# Nanobody variants against PqqA binding protein

Target, PqqA binding protein: MSLPSLDSVPMLRRGFRFQFEPAQDCHVLLYPEGMVKLNDSAGEILKLVDGRRDVAAIVAALRERFPEVPGIDEDILAFLEVAHAQFWIELQ

Starting nanobody: QLQLVESGGGLVQAGGSLRLSCTASGSTYDMGWFRQGPGKEREFVAYIGWFFGITYYADSVKGRFTISRDNAKNTLYLQMNSLKSEDTAVYYCAADVERFVQDKVWGKGTRVTVSS

Folding the sequences together gives this model.
Amino acid sequence: MSLPSLDSVPMLRRGFRFQFEPAQDCHVLLYPEGMVKLNDSAGEILKLVDGRRDVAAIVAALRERFPEVPGIDEDILAFLEVAHAQFWIELQ
Amino acid sequence: QLQLVESGGGLVQAGGSLRLSCTASGSTYDMGWFRQGPGKEREFVAYIGWFFGITYYADSVKGRFTISRDNAKNTLYLQMNSLKSEDTAVYYCAADVERFVQDKVWGKGTRVTVSS
């Protein structure tokens, strides 16, 4: 089963915070026992994870910003699958 | 294990240009260039995202340096124009080995010397 459908609404799980860290010069996920340094792709997707917009809306926003990039849907779904498996997010 | 090999460094006069290359021995994700000048700590120069292709530049090189990559050749480039003496450094290639999180592997570096 493809875990993240286009109708799913991703949201950070309780205990995780997404923010830009000037000292790390990158976006991070903070949790009580540590920190995950995110790369560019993960950071851009997580900026749009708000618990209100569904995956289709996230894809549309990134396609609008990056119209020349093929495979945006697949990259976003791959990220959300990883994030869900790592318990960073939940899907509603 | 991933290896990164830089090339293209050398001696150049101020105002001149050089093109650095970095060839990866396997799959990489985000890639970038860093440099370490004499008596200084390693500093960020430029970065290119693997998937979105977003480029980032240190303020000191904006407008003069251009990062690019050729995924078919597993090669990262840095075009350096209008070189200044303060660009003198060992330039290091870096690549992330994880798709979504930072986990960098580093090359051994290529030396660039800009004479005035």
């Amino acid at each position: 089963m493809s875990l993240p459908s286009l109708d799913s609404v991703p949201m950070l799980r309780r205990g995780f915070r997404f923010q830009f860290e000037p000292a790390q010069d990158c976006h991070v996920l903070l949790y009580p026992e540590g920190m995950v340094k995110l790369n560019d792709s993960a950071g851009e997707i997580l900026k749009l994870v708000d618990g209100r917009r569904d995956v289709a809306a996230i894809v549309a926003a990134l396609r609008e910003r990056f119209p020349e990039v093929p495979g945006i849907d697949e990259d976003i779904l791959a990220f959300l699958e990883v994030a869900h498996a790592q318990f960073w997010i939940e899907l509603q | 294990q991933l290896q990164l090999v830089e090339s293209g460094g050398g001696l150049v006069q101020a105002g001149g240009s050089l093109r650095l290359s970095c060839t990866a021995s396997g799959s990489t994700y985000d890639m970038g260039w860093f440099r370490q000048g004499p008596g200084k700590e390693r500093e960020f120069v430029a970065y290119i995202g693997w998937f979105f292709g977003i480029t980032y530049y240190a303020d000191s090189v904006k407008g003069r340096f251009t990062i690019s990559r050729d995924n078919a050749k597993n090669t990262l480039y840095l075009q350096m124009n209008s070189l200044k003496s303060e660009d003198t450094a060992v330039y290091y290639c870096a690549a992330d080995v994880e798709r979504f999180v930072q986990d960098k592997v580093w090359g051994k570096g290529t030396r660039v010397t800009v004479s005035s």

The site combines a strand and loop (target V36 to N39) with a helical surface, where nonpolar I72, A78, F79 and V82 lie among acidic D40, E44 and D75. Binder F51, F52 and I54 cover the helices and nearby loop residues, R99 to Q102 follow the strand and loop, and D30 and Y56 meet target D40.

Residues are numbered sequentially along each chain, not by an antibody scheme. Every structure and binding outcome here is computed, not measured.

## 1. F100I

Predicted binding is far weaker with F100I than in the starting design. Binder F100 rests against target A42, A78, F79 and V82 while its backbone pairs with N39. The candidate has no reliable pose, possibly because the shorter, branched isoleucine cannot cover this nonpolar patch.

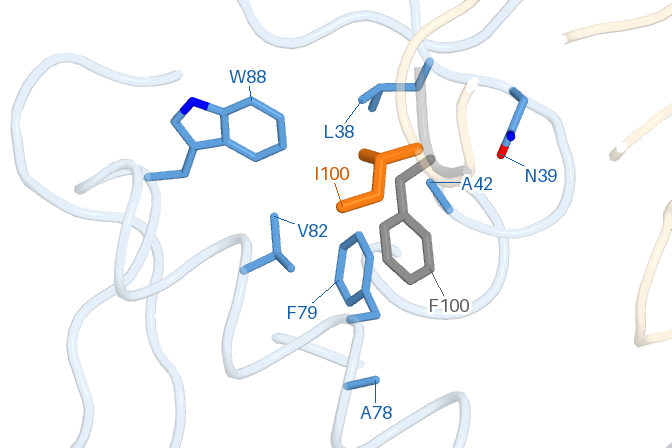
F100I, with the old side chain gray, the new one orange and target residues including A42, A78, F79 and V82 blue. In every panel, a dashed line is a polar contact in that particular model; some don't hold up in repeat predictions, and the text doesn't count them.

## 2. G49T+D96N+Q102E

G49T+D96N+Q102E is a much poorer predicted binder. Binder G49 and D96 only graze the target, whereas Q102 hydrogen-bonds to the backbone of target K37 and L38. No dependable complex emerges, and the three effects cannot be separated.

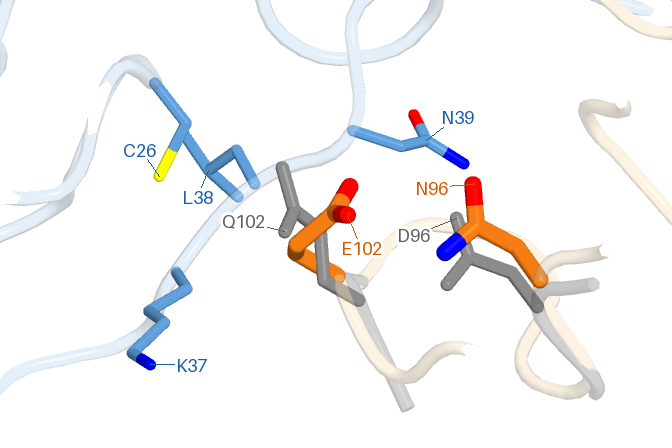
Q102E and D96N beside target C26, K37, L38 and N39.

## 3. F52V+R99Q+Q102M

With F52V+R99Q+Q102M, predicted affinity falls sharply. The replacements remove the ring lying against target F66 and I72, the charge paired with D75, and the amide beside the strand. Any could matter, and the candidate's placement is too uncertain to say which.

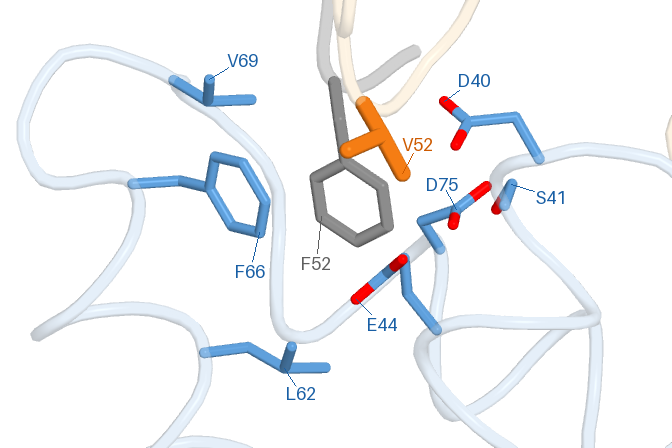
F52V, overlaid on the earlier pose, near target S41, E44 and F66.

## 4. G49L

G49L is computed to be strongly unfavorable. Binder G49 makes only marginal contact with target D40, and the leucine variant cannot be placed confidently. The contacts do not explain the loss, though a side chain here may crowd or reshape the binder's loop.

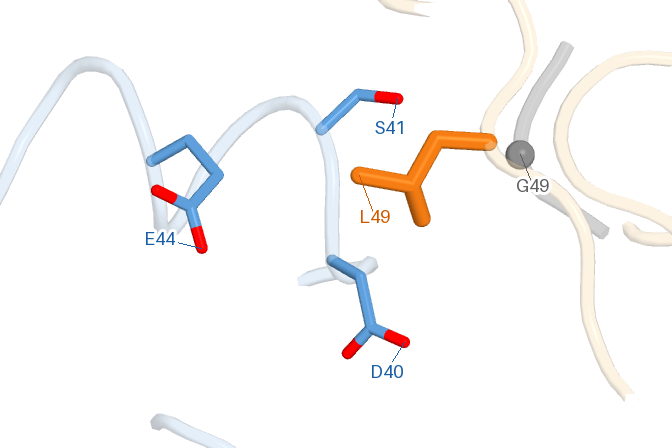
G49L near target D40, S41 and E44.

## 5. E98L

Predicted affinity rises with E98L, which becomes the running best. Binder E98 hardly reaches target N39, but L98 hydrogen-bonds to it through its backbone. Binder F52 also gains contact with target V69, and the binder's G53 backbone bonds to target D40. Since the leucine side chain adds no packing, the benefit may come from a shifted loop or less negative charge near an acidic site.

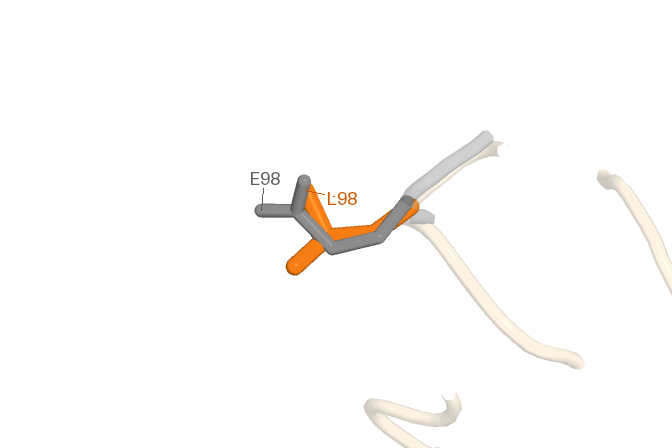
E98L, with no target residue close enough to draw.

## 6. G49R+V101I+Q102R

Added to the E98L design, G49R+V101I+Q102R makes predicted binding much weaker. In the running best, V101 touches target V36 and W88, and Q102 bonds along target K37 to N39. The new contacts are unresolved. Given candidate 4, losing the glycine could be enough.

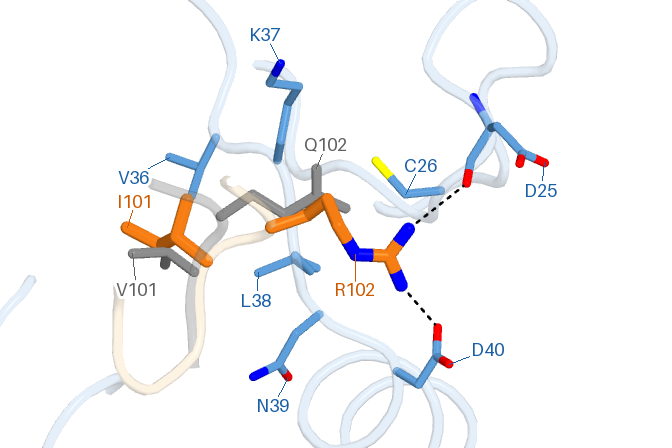
Q102R and V101I beside target C26, V36, K37 and N39.

## 7. R99T

R99T gives a far poorer predicted binder. Binder R99 forms a salt bridge with target D75 and a backbone hydrogen bond to N39. No trustworthy pose remains, plausibly because short, neutral threonine cannot replace the charge pair.

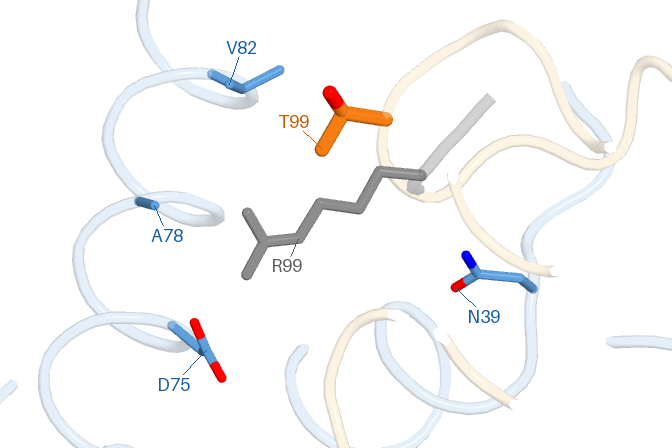
R99T with target N39, D75, A78 and V82.

## 8. D30Q

Predicted affinity falls with D30Q. Glutamine still contacts target N39 and removes a like-charge approach to target D40, but loses the hydrogen bond to the D40 backbone. The bond from binder L98 to target N39 also disappears. These bonds seem to outweigh any relief from repulsion.

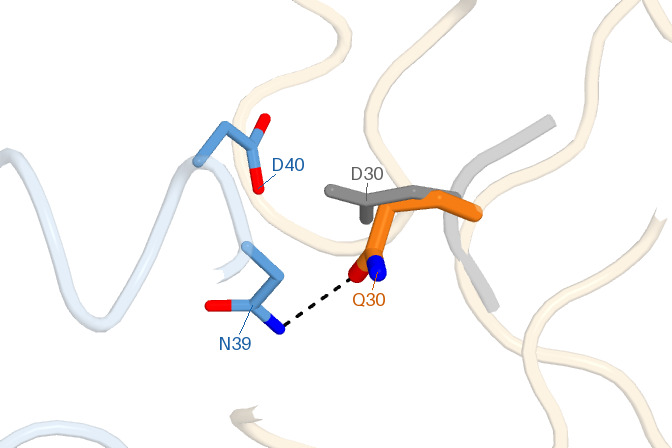
D30Q next to target N39 and D40.

## 9. F51L+F52Y+Y56V

The combination F51L+F52Y+Y56V is computed to be highly unfavorable. Both binder phenylalanines lie against target S41, V69 and I72, while Y56 is peripheral in the running best. Altering both rings may spoil that fit, but there is no reliable structure to confirm it.

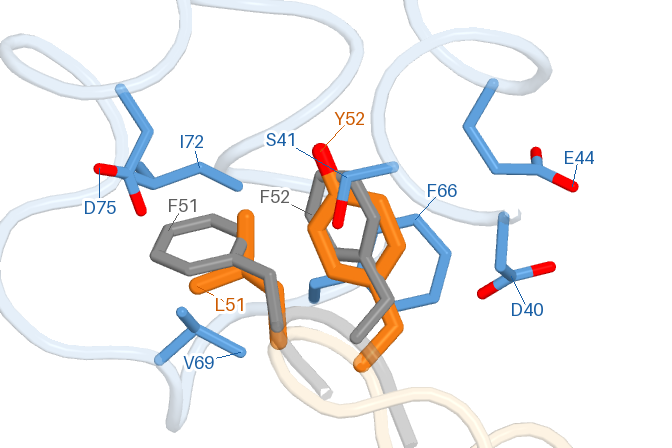
F52Y and F51L among target S41, F66, V69 and I72.

## 10. F51E+I54S+Q102R

F51E+I54S+Q102R is a better predicted binder and becomes the running best, retaining E98L. Binder E51 gives up contact with target V69 and I72 but hydrogen-bonds to S41. Binder S54 trades packing against target E44 and F66 for a hydrogen bond to D40. Binder R102 keeps the backbone pairing with target K37 and bonds to the D25 backbone instead of L38 and N39.

Elsewhere, binder F52 leaves target D40 and reaches I45, binder Y56 bonds to D40, and binder D30 no longer has its charge close to that aspartate. Polar side chains may suit this exposed rim, though no single replacement can be credited.

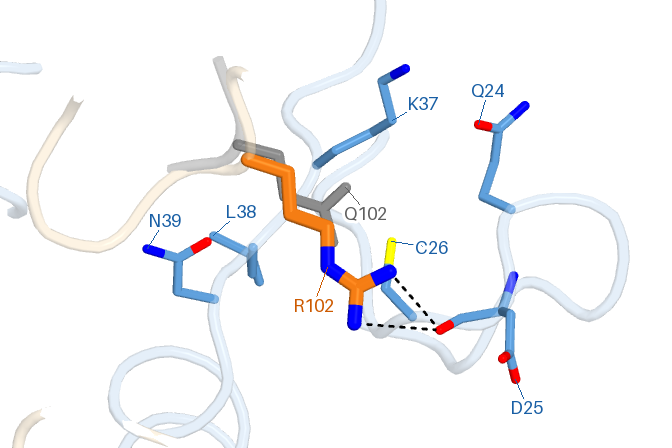
Q102R beside target D25, C26, K37 and N39.

## 11. G49H+R99Q+R102Y

Against the new running best, G49H+R99Q+R102Y has far weaker predicted binding. It removes the arginines that engage target D75 and the D25 backbone, and adds bulk at binder position 49. Its pose is uncertain, but candidates 4 and 7 suggest two likely causes.

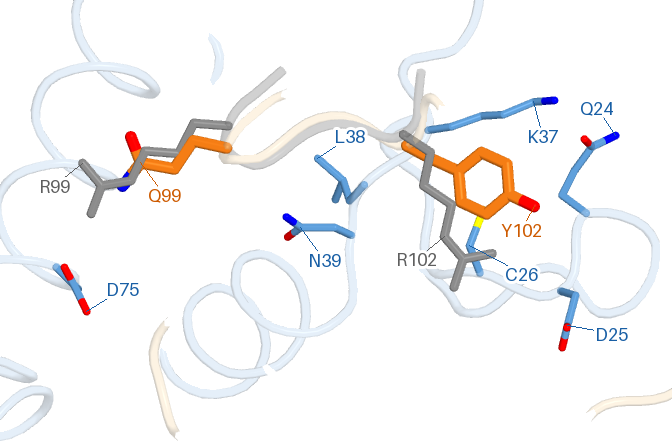
R102Y and R99Q with target D25, K37, N39 and D75.

## 12. G49R+E51F+V101I

Predicted affinity falls steeply with G49R+E51F+V101I. Binder R49 gains a salt bridge to target E44, and F51 reaches target I45. However, the hydrogen bonds from binder positions 51 and 54 to target S41 and D40 are lost, and I101 only brushes target W88. Binder D30 gains bonds to target S41 but again approaches the charge of D40. The added contacts apparently fail to repay the disruption.

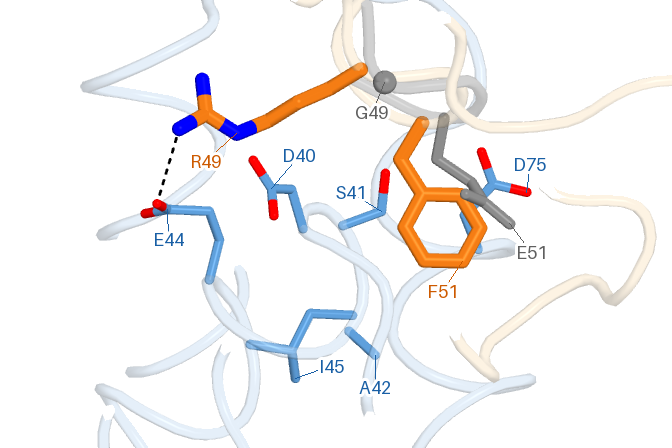
E51F and G49R near target D40, S41, E44 and I45.

## 13. F52Y

F52Y alone yields a much poorer predicted binder. Binder F52 nestles among target S41, E44, I45, F66 and I72. Tyrosine adds just a hydroxyl, yet no convincing pose results, suggesting that this partly nonpolar hollow lacks room or a partner for it.

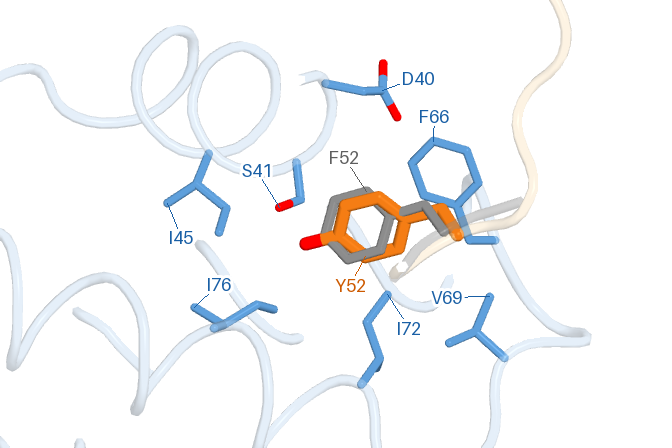
F52Y, overlaid on the earlier pose, among target I45, F66 and I72.

## 14. F52L+D96H+V101Y

For F52L+D96H+V101Y, predicted binding is far weaker. The candidate loses the ring facing target F66 and I72, enlarges the residue against W88, and alters a marginal contact with N39. Without a dependable model, the cause stays open.

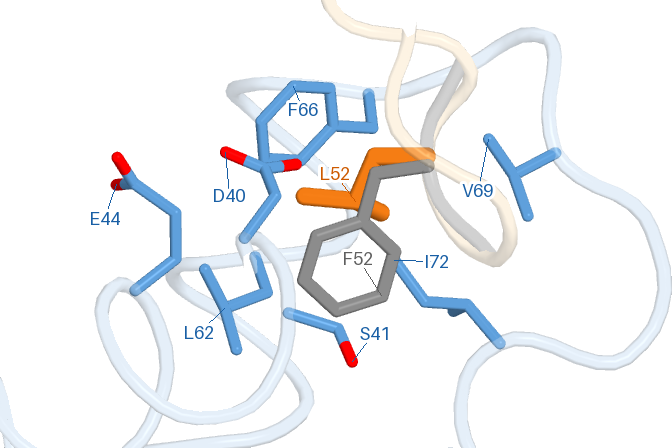
F52L, overlaid on the earlier pose, near target E44, F66 and I72.

## 15. F100I

In the current background, F100I is again computed to be strongly unfavorable. Binder F100 here covers target A78, F79 and V82, and the isoleucine variant has no settled placement. The repeat suggests that hydrophobicity is insufficient without the ring's size and shape.

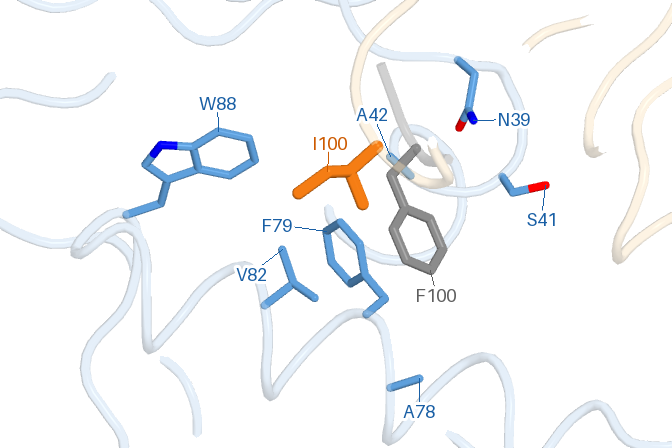
F100I facing target A78, F79 and V82.

## 16. F52G

Predicted affinity falls a long way with F52G. Glycine leaves no side chain to meet target I45, F66 and I72, and the complex cannot be modelled confidently. Lost packing and a more flexible loop could both contribute.

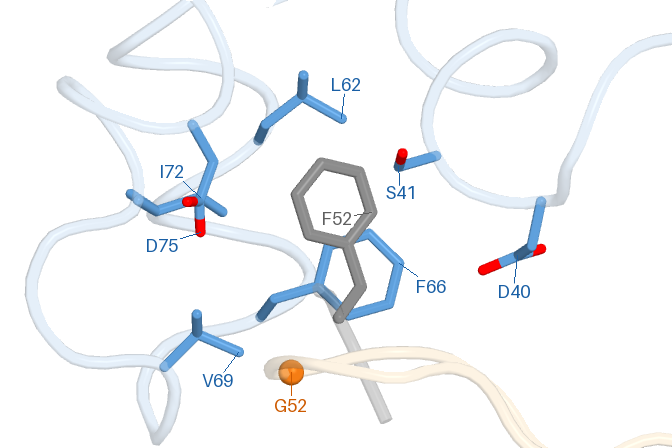
F52G, overlaid on the earlier pose, near target S41, F66 and I72.

## 17. Y47F+G49N+F100S

Y47F+G49N+F100S is a far poorer predicted binder. Binder Y47 and G49 sit at the edge of contact, while serine replaces the ring against target A78, F79 and V82. The pose is unresolved, but earlier candidates point toward positions 49 and 100.

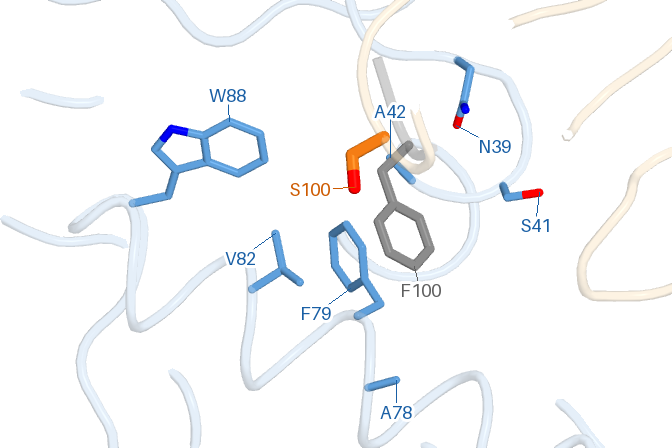
F100S with target N39, A78, F79 and V82.

## 18. D30T

D30T makes predicted binding much weaker. Threonine scarcely contacts target N39 and loses the bond to the D40 backbone. Binder S54 and Y56 lose their bonds to target D40, as does R102 to target D25. Binder E51 gains a bond to target N39 but approaches the charge of D40. The aspartate therefore appears to position a wider polar network.

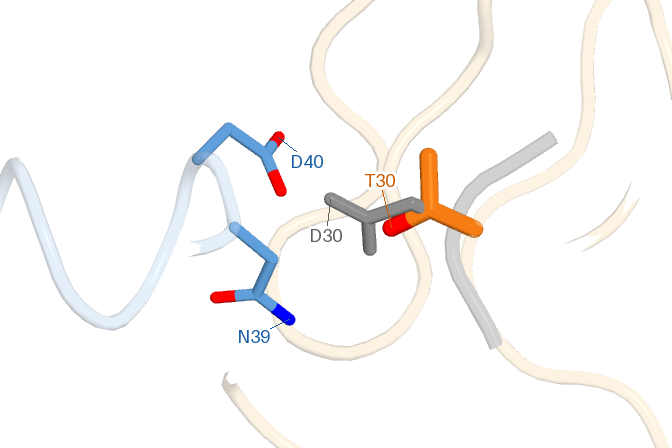
D30T beside target N39 and D40.

## 19. S54E+D96E+R99Y

S54E+D96E+R99Y is computed to be very unfavorable. It puts an acid where binder S54 bonds to target D40 and removes the charge paired with target D75, while binder D96 has little contact to lose. No reliable pose is found, so poorer charge matching remains an inference.

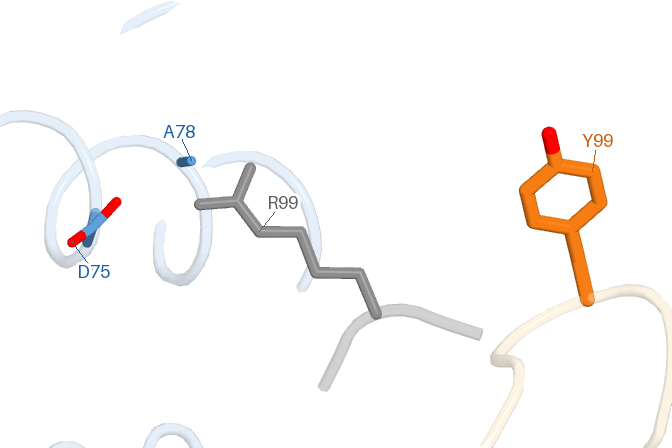
R99Y, overlaid on the earlier pose, near target D75 and A78.

## The final design and what the target wants

Candidate 10 is the best overall. It carries F51E+I54S+E98L+Q102R, and its predicted binding is far stronger than the start's, with a confidently modelled interface.

Final nanobody: QLQLVESGGGLVQAGGSLRLSCTASGSTYDMGWFRQGPGKEREFVAYIGWEFGSTYYADSVKGRFTISRDNAKNTLYLQMNSLKSEDTAVYYCAADVLRFVRDKVWGKGTRVTVSS

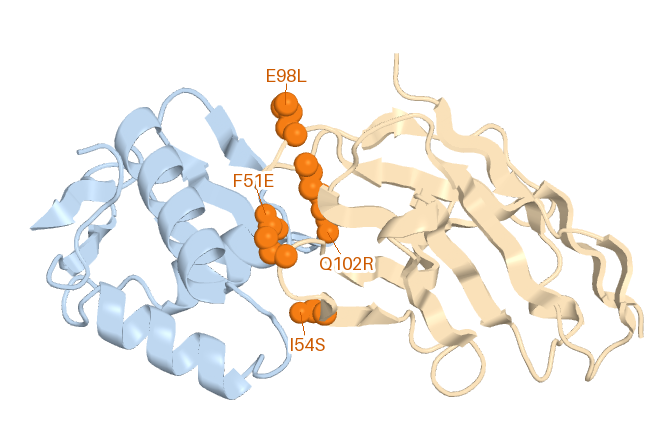
The final complex, with the target pale blue, the binder pale orange and side chains that differ from the start as orange spheres.

The predictions favor two phenylalanine anchors on the binder: F52 against target I45, F66 and I72, and F100 against target A78, F79 and V82. They also favor a long, positive R99 opposite target D75, and D30 bonded to the target's D40 backbone. Backbone pairing from binder positions 100 and 102 to target N39 and K37 runs alongside these anchors.

Around that core, the predictions prefer leucine to glutamate at binder position 98 and, as a set, hydrogen-bonding E51, S54 and R102. They disfavor shrinking either anchor, adding a hydroxyl at 52, neutralizing R99 or replacing D30. Binder position 49 is best left as glycine, since every candidate with a side chain there is a much poorer predicted binder, even one that gains a salt bridge.